# Changing a minibinder at its interface with a Sphingomonas protein

The target is a PEPxxWA-CTERM sorting domain-containing protein from Sphingomonas, and the sequence may represent just one domain.

Target sequence: MRKALLGAGVALLLSGTAHAQQHFKFSAHLTSTPGSGVVTGTFDGTLNGNLITNLSNIYVFVDGAAFNSNGALYNFAFNLSDTSWTGNAAVASLDGTQNNFLFSDGDVANYQPYTGYFYSLSNYVDIAIMQSTSANFFANSPSSFRAELVPEPASWTLMIGGFGLVGAALRQRRSMRVRFA

Starting binder: MSELQKKRITFYLEKIVEIIEDDKKRNGGSGSLNLTTEEITAILLLIALIVNIIKTWEKEQKEKEKKQ

Predicted complex (target, then binder):
């Protein structure tokens, strides 16, 4: 029971740092004509409930093949009011129901060339389009997009455990003093 | 305009038509359109993608003219 309270306390403290960047993996299964494919990838972002914002280090794979060879992708959000794109404003969601993102190897907002893009807009459309020798394909709603937090490496576990051990040691000293008082 | 650019425009136009036809079927085939906000947003996104292709092509043509 004491260990459960310490674990809960540490978990609550880490939840208070919800603005920290975390690592995510995602998938979407595309079953549209002309063909199908599995889109996978990773990105870093800030988790707030179902939403992931401030996306960076975006990598996309289609059937295990890298979307492009130019490194991390740019990200954009669609602005309905003027049908424009805003860079670095993409939003993803854990359950795929609140997405507004376009990932591309080119600056879409400034009409620069690109090889392809992967976009998702709310629960309606998951679309992955790869240019050139790769397949072009659509996915229909409802969205099959899912994102999930990639558990931190052992270093996070060690820091939590170390912080908990220090806290437990301090509490043991204070508990002994209280018992004698 | 490249064949890939033409194929993309065609796919987006076909998808727009599909959204409209599915909405009409949902409304009992009366010919009445009652597009949802999600459908309107999807159509506008598809149009924006088409416009992006056209403007990218225009920029490519301007760059070719500068190199001549």
């Amino acid at each position: 029971m004491r260990k459960a309270l310490l674990g809960a306390g540490v978990a609550l403290l880490l939840s208070g740092t919800a603005h920290a960047q975390q690592h995510f993996k995602f998938s979407a299964h595309l079953t549209s004509t002309p063909g199908s494919g599995v889109v996978t990838g990773t990105f870093d972002g800030t988790l707030n409930g179902n939403l992931i914002t401030n996306l960076s280090n975006i990598y996309v794979f289609v059937d295990g093949a890298a979307f492009n060879s130019n490194g991390a992708l740019y990200n954009f959000a669609f602005n309905l009011s003027d049908t424009s794109w805003t860079g670095n404003a993409a939003v993803a969601s854990l359950d795929g129901t609140q997405n507004n993102f376009l990932f591309s190897d080119g600056d879409v907002a400034n009409y620069q060339p690109y090889t392809g893009y992967f976009y998702s807009l709310s629960n309606y459309v998951d679309i992955a389009i790869m240019q050139s020798t790769s397949a072009n394909f659509f996915a229909n709603s409802p969205s099959s997009f899912r994102a999930e937090l990639v558990p931190e490496p052992a270093s996070w576990t060690l820091m939590i455990g170390g912080f908990g051990l220090v806290g437990a040691a301090l509490r043991q000293r204070r508990s002994m003093r209280v018992r004698f008082a | 305009m490249s064949e890939l650019q033409k194929k993309r425009i065609t796919f987006y136009l076909e998808k727009i038509v599909e959204i409209i036809e599915d909405d009409k079927k949902r409304n009992g085939g009366s010919g009445s359109l009652n597009l949802t906000t999600e459908e309107i947003t999807a159509i506008l996104l598809l149009i924006a993608l088409i416009v992006n292709i056209i403007k990218t092509w225009e920029k490519e043509q301007k760059e070719k003219e500068k190199k001549q």

The binder has 68 residues and two helices, and at first the model cannot place it reliably on the target. All structures and outcomes here are model predictions, plausible but untested by experiment. Each round alters the working design, meaning the best so far, and is compared with it.

## Round 1: Leu4Phe/Glu38Lys

Binder residues Leu4, in the first helix, and Glu38, in the second, have no dependable contacts while the pose is uncertain. Predicted binding is improved, and both changes are kept. Phe4 lies against the target's Thr115, Ile129, Met130 and Gln131, while Lys38 meets Tyr124. Each may anchor its helix, though their contributions are not separated here.

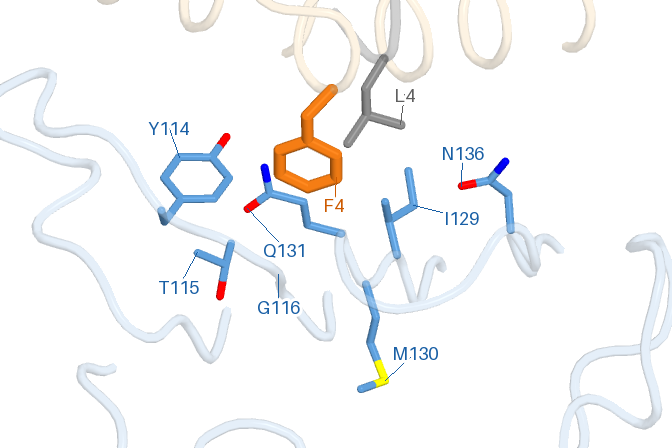
Leu4Phe near Thr115, Ile129, Met130 and Gln131, with the old side chain gray, the new one orange and target residues blue. Each close-up shows one of several predicted models, with close polar atoms joined by dashes; only those that persist from model to model count as bonds in the text.

## Round 2: Arg8Thr

Arg8, in the first helix, hydrogen-bonds to the target's Tyr114 and touches Ile129. The change is predicted to be advantageous and joins the working design. Thr8 keeps only Ile129, and the binder's Phe11 gains target Phe137, although Phe4 loses Met130. A compact side chain may let the helix settle better, outweighing the lost hydrogen bond.

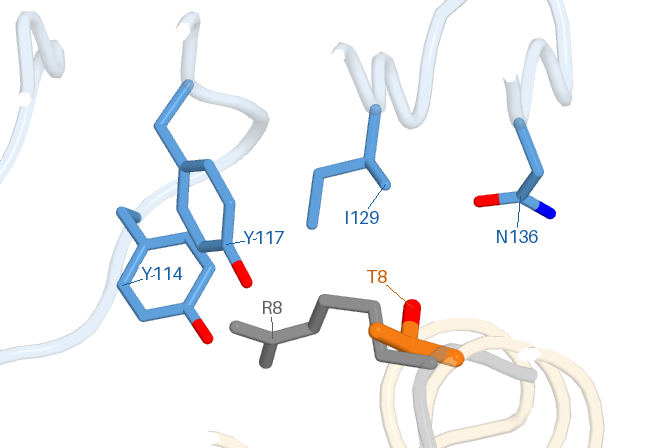
Arg8Thr beside target Tyr114 and Ile129.

## Round 3: Ile19Val/Lys59Arg/Glu60Met

Ile19 grazes the target's Phe138 and Asn140. Near the binder's end, Lys59 hydrogen-bonds to the Asn110 backbone and rests on Tyr111, while Glu60 touches Pro113. Predicted binding is reduced. Val19 makes no lasting contact, Arg59 keeps Tyr111 without the hydrogen bond, and Met60 only brushes Tyr111. Binder residues 4 and 8 also lose Ile129, so both ends may be loosened despite new contacts in between.

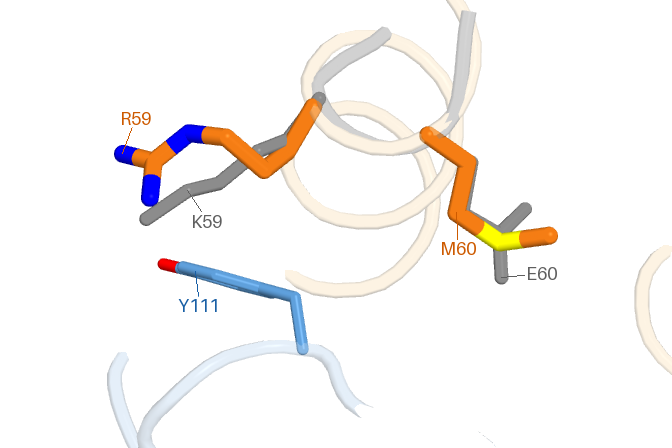
Lys59Arg/Glu60Met near target Tyr111, with the old binder laid onto the new pose.

## Round 4: Ile53Val

Ile53, in the second helix, lightly touches the target's Tyr114. Shortening it is predicted to be damaging. Val53 makes the same faint contact, so local contacts do not explain the result. Elsewhere, the binder's Thr8 loses Ile129 and Phe11 loses Phe137, hinting at an indirect effect on the first helix.

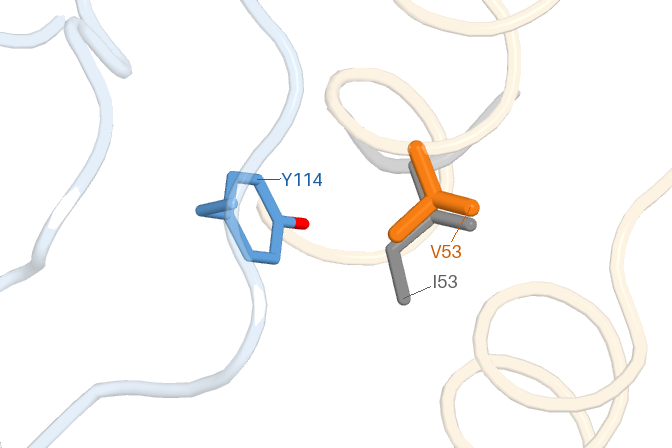
Ile53Val beside target Tyr114.

## Round 5: Phe11Tyr/Lys15Asn/Leu49Val

Phe11 covers the target's Asn136, Phe137 and Phe138, Lys15 hydrogen-bonds to Ser32 and touches Phe138, and Leu49 rests on Trp85. Predicted binding is greatly reduced. Tyr11 hydrogen-bonds to Ser32 and the Phe138 backbone but loses Phe137. Asn15 keeps only Phe138, and Val49 trades Trp85 for Tyr117. The new polar bonds apparently cannot repay the lost aromatic contacts, though no single change can be blamed.

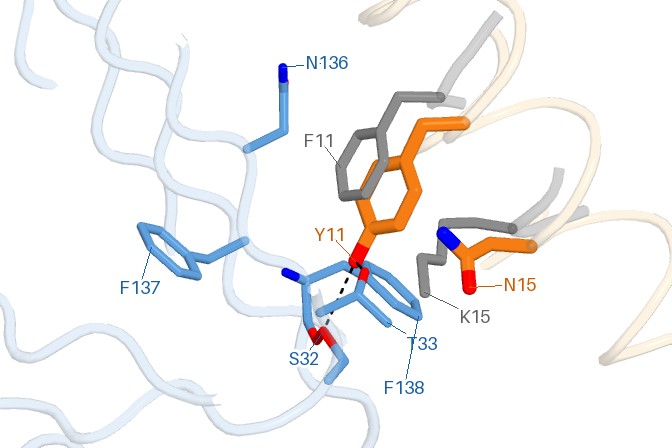
Phe11Tyr/Lys15Asn near target Ser32, Phe137 and Phe138.

## Round 6: Asn52Tyr

Asn52, in the second helix, hydrogen-bonds to the backbone of target Val108 and touches Tyr111. The change is predicted to be severely damaging. The binder no longer has a reliable placement. A bulky ring probably cannot fit where the small amide approaches the loop backbone.

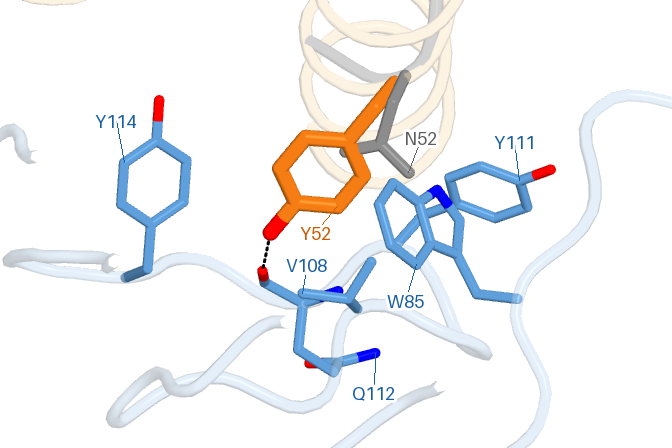
Asn52Tyr near target Val108 and Tyr111.

## Round 7: Thr56Val

One turn further along, Thr56 sits against the target's Tyr111 and Gln112. With valine here, predicted binding is reduced. Val56 keeps both contacts and adds Pro113, while the binder's Thr8 loses Ile129. The two side chains are similar in shape, so threonine's hydroxyl may suit this partly polar loop, although no hydrogen bond is seen.

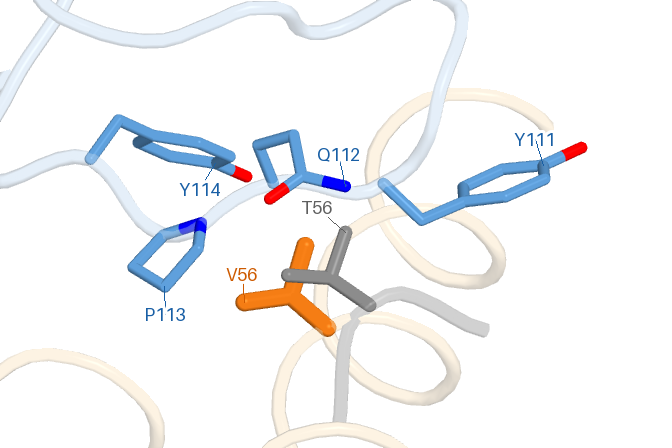
Thr56Val beside target Tyr111, Gln112 and Pro113.

## Round 8: Ala42Leu/Leu45Phe

In the second helix, Ala42 skims the target's Val125, and Leu45 contacts Phe78 and Tyr119. The pair is predicted to be damaging. Leu42 presses on Val125 and Phe45 adds Trp85, Leu121 and Val125, but the binder's Leu46 loses Phe138. The added bulk may prop the helix away from its best position, so more contacts need not mean a better fit.

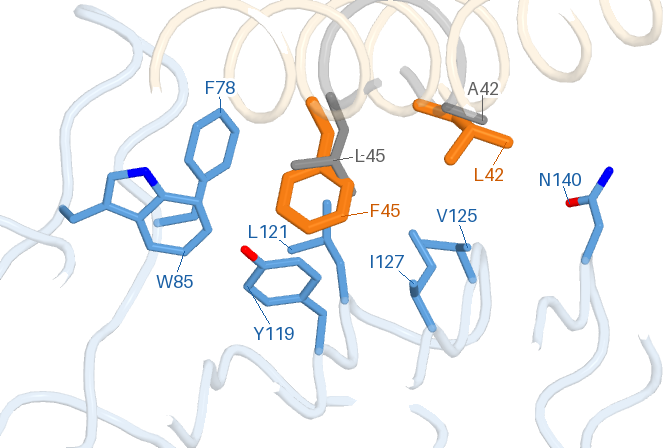
Ala42Leu/Leu45Phe near target Phe78, Trp85, Tyr119 and Val125.

## Round 9: Lys7Leu/Lys15Leu/Glu60Arg

Lys7 brushes the target's Ser134 and Asn136, Lys15 bonds to Ser32 and touches Phe138, and Glu60 meets Pro113. Predicted binding is sharply reduced. Leu7 has no stable partner, Leu15 moves to Ala139, and Arg60 only grazes Asn110 to Gln112. Leucine cannot make the Ser32 hydrogen bond, which is one possible cost among several.

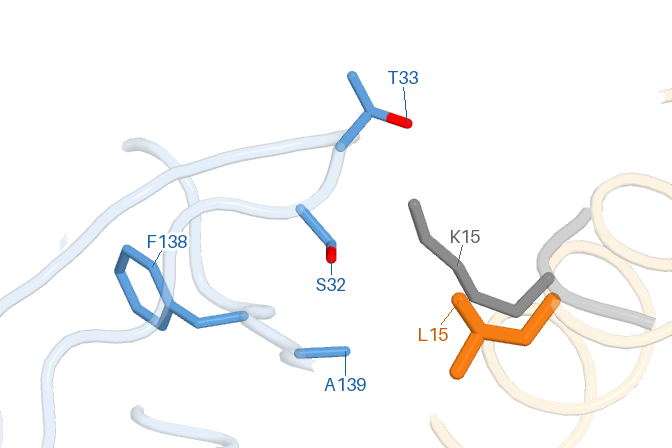
Lys15Leu near target Ser32, Phe138 and Ala139.

## Round 10: Phe4Leu

Phe4 lies against the target's Tyr114, Thr115, Ile129 and Gln131. Restoring the original leucine is predicted to be highly damaging. Leu4 loses Tyr114 while keeping the rest. This lone change shows that phenylalanine matters in its own right, probably because its broad ring covers the patch more fully.

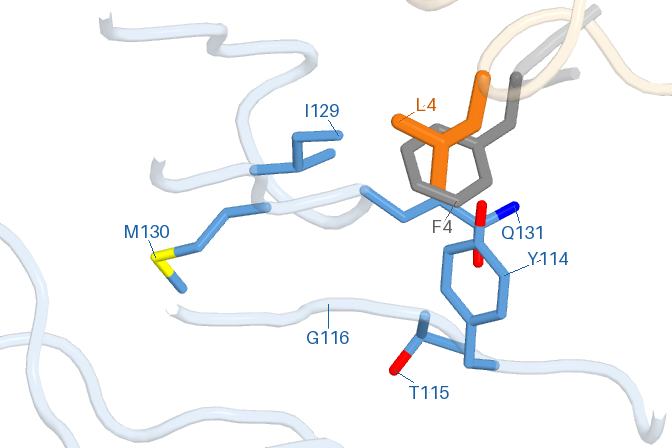
Phe4Leu near target Tyr114, Thr115, Ile129 and Gln131.

## Round 11: Phe4Leu/Leu49Met

Phe4 starts on that same patch, and Leu49 on the target's Trp85. Together the changes leave predicted binding much reduced. Leu4 slips off Tyr114 and Ile129 toward Thr133, while Met49 adds Tyr117 and Tyr119. Losing the ring could account for the result, and methionine's longer reach does not rescue it.

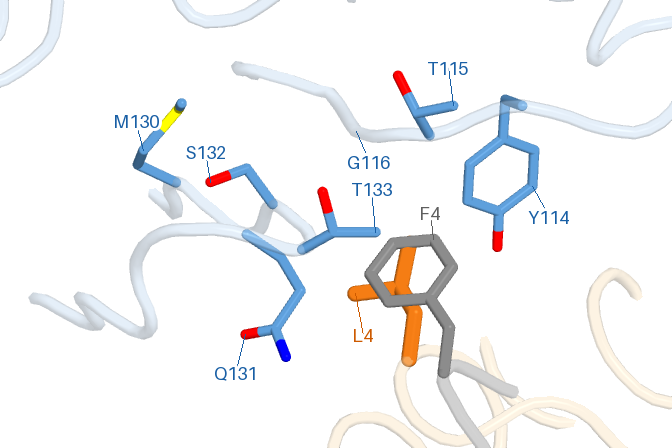
Phe4Leu near target Thr115, Gln131 and Thr133.

## Round 12: Phe4Ser/Phe11Ile/Thr41Met

Phe4 occupies its patch, Phe11 spans the target's Asn136 to Phe138, and Thr41 touches Leu80 and Tyr124. The combination is predicted to be very damaging. The pose shifts, with Ser4 just reaching Gln131, Ile11 keeping only Asn136, and Met41 exchanging Tyr124 for Leu121. Removing both rings likely deprives the first helix of much of its grip.

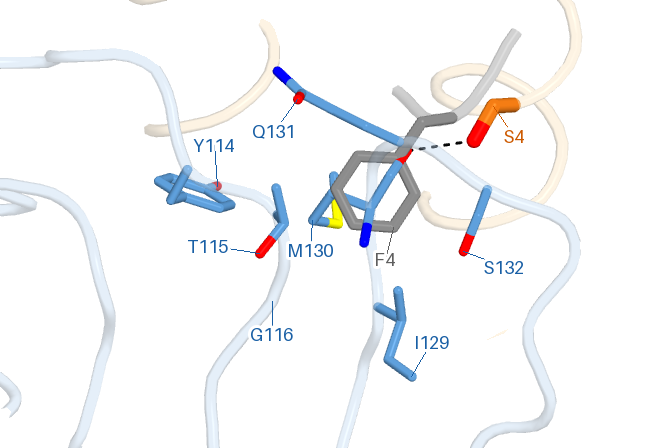
Phe4Ser near target Tyr114, Ile129 and Gln131.

## Round 13: Phe4Asn/Tyr12Phe/Thr41Tyr

Phe4 and Thr41 begin as before, while Tyr12 hydrogen-bonds to the target's Tyr117 and touches Ile127. Predicted binding is strongly reduced. Asn4 retains only Gln131, Phe12 moves to Tyr119 and Ile129 without a hydrogen bond, and Tyr41 keeps threonine's partners. Position 4 is the likeliest cause, since every replacement of its ring accompanies a large decline.

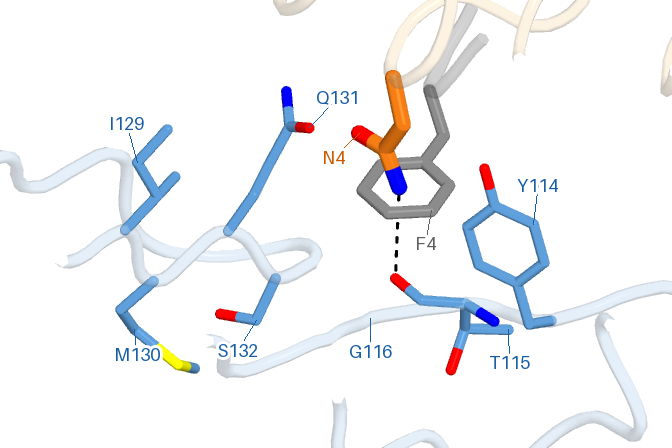
Phe4Asn near target Thr115, Ile129 and Gln131.

## Round 14: Thr56Ala

Thr56 rests on the target's Tyr111 and Gln112. Alanine is predicted to be heavily damaging. Ala56 only skims the loop, and the binder's Lys59 loses Tyr111 while Phe4 loses Tyr114. Taken with the milder decline for valine, this suggests that the position needs threonine's bulk and also benefits from its polarity.

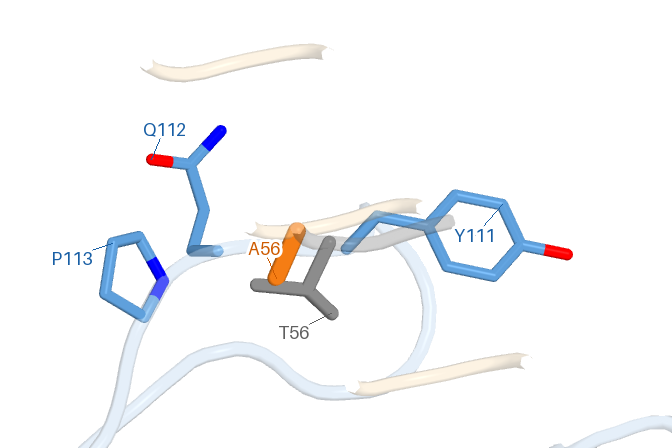
Thr56Ala beside target Tyr111, Gln112 and Pro113.

## Round 15: Tyr12Leu/Ala42Ile/Leu45Ser

Tyr12 bonds to the target's Tyr117 and touches Ile127, Ala42 grazes Val125, and Leu45 contacts Phe78 and Tyr119. Predicted binding is improved, and all three changes are carried forward. Leu12 only brushes Ile129, while Ile42 lies against Leu121 and Tyr124. Ser45 touches Phe78 and Trp85, hydrogen-bonds to Tyr119 and makes a backbone hydrogen bond with Trp85. A small polar residue may let the helix sit closer than the phenylalanine of round 8 does, but the credit cannot be divided among these changes.

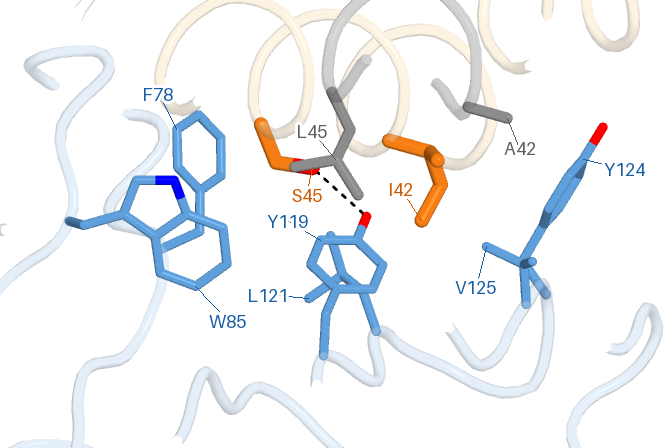
Ala42Ile/Leu45Ser near target Trp85, Tyr119, Leu121 and Tyr124.

## Round 16: Leu49Pro

Leu49, midway along the second helix, now nestles among the target's Trp85, Leu102, Tyr117 and Tyr119. With proline, predicted binding is drastically reduced. Pro49 keeps only Tyr117, and the binder's Lys38 and Glu39 lose Ser122 and Tyr124 respectively. Proline probably underfills the pocket and, lacking a backbone NH, distorts the helix.

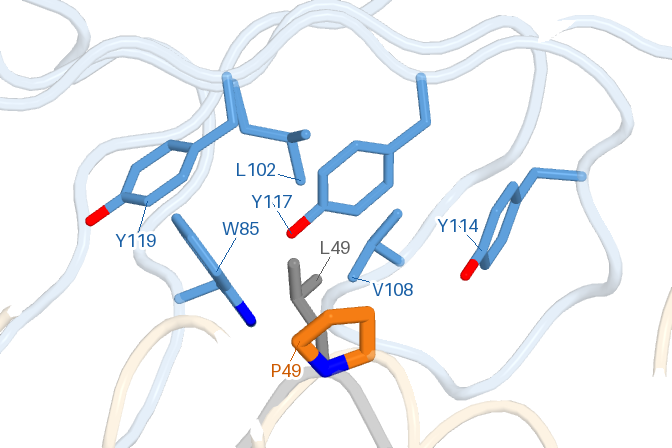
Leu49Pro among target Trp85, Leu102, Tyr117 and Tyr119.

## Round 17: Phe11Leu/Glu60Asp

Phe11 now contacts the target's Thr33, Ile129, Phe137 and Phe138, and Glu60 lightly touches Pro113. These changes are predicted to be damaging. Leu11 merely grazes Ile129 and Phe138, Asp60 has no persistent contact, and the binder's Ser45 loses its backbone bond with Trp85. The missing ring is the likelier cause, as Glu60 contributes little contact.

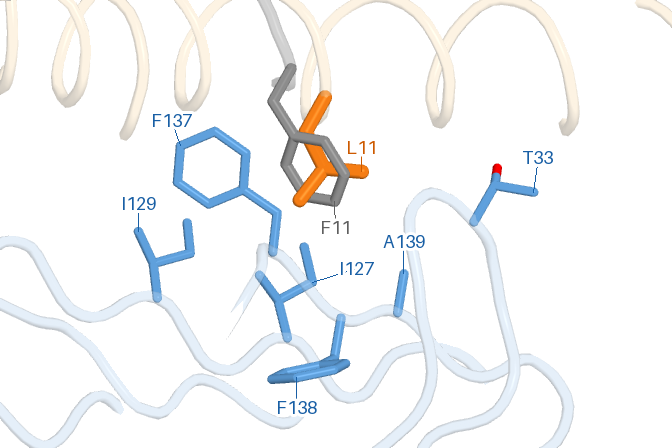
Phe11Leu near target Thr33, Ile129, Phe137 and Phe138.

## What the target wants

The best design comes from round 15 and carries Leu4Phe/Arg8Thr/Tyr12Leu/Glu38Lys/Ala42Ile/Leu45Ser. Its modelled interface is confident, and its predicted binding is far better than that of the start.

Final binder: MSEFQKKTITFLLEKIVEIIEDDKKRNGGSGSLNLTTKEITIILSLIALIVNIIKTWEKEQKEKEKKQ

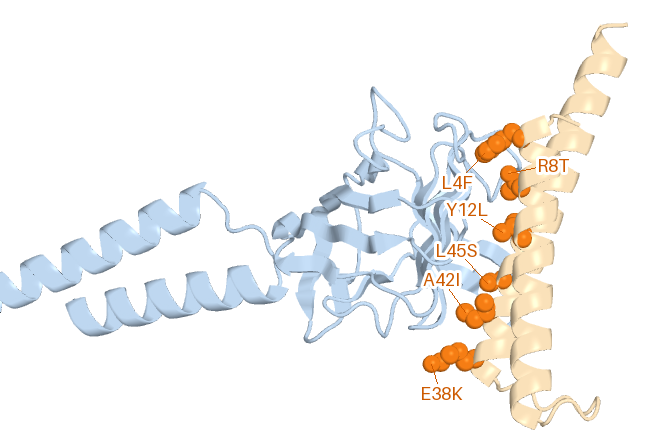
The final complex, with the target pale blue, the binder pale orange and side chains that differ from the start as orange spheres.

On the binder's first helix, the predictions favor phenylalanine at position 4 and compact threonine at 8, both against target Ile129. Less directly, they favor phenylalanine at 11, against Phe137 and Phe138.

On the second helix, they favor leucine at 49, in the pocket of target Trp85, Leu102, Tyr117 and Tyr119, with a small hydrogen-bonding serine at 45 nearby. Lysine at 38 and isoleucine at 42 meet target Tyr124, although positions 38, 42 and 45 are only ever changed alongside others. Along the target loop from Val108 to Tyr114, the preferred binder residues are small polar Asn52 and Thr56, hydrophobic Ile53 and probably Lys59, which bonds to the loop backbone.

The predictions argue against losing either first-helix phenylalanine, placing a bulky ring at 52 or possibly 45, putting proline at 49, and shrinking 53 or 56. They favor side chains that fit closely over those that simply touch more of the target.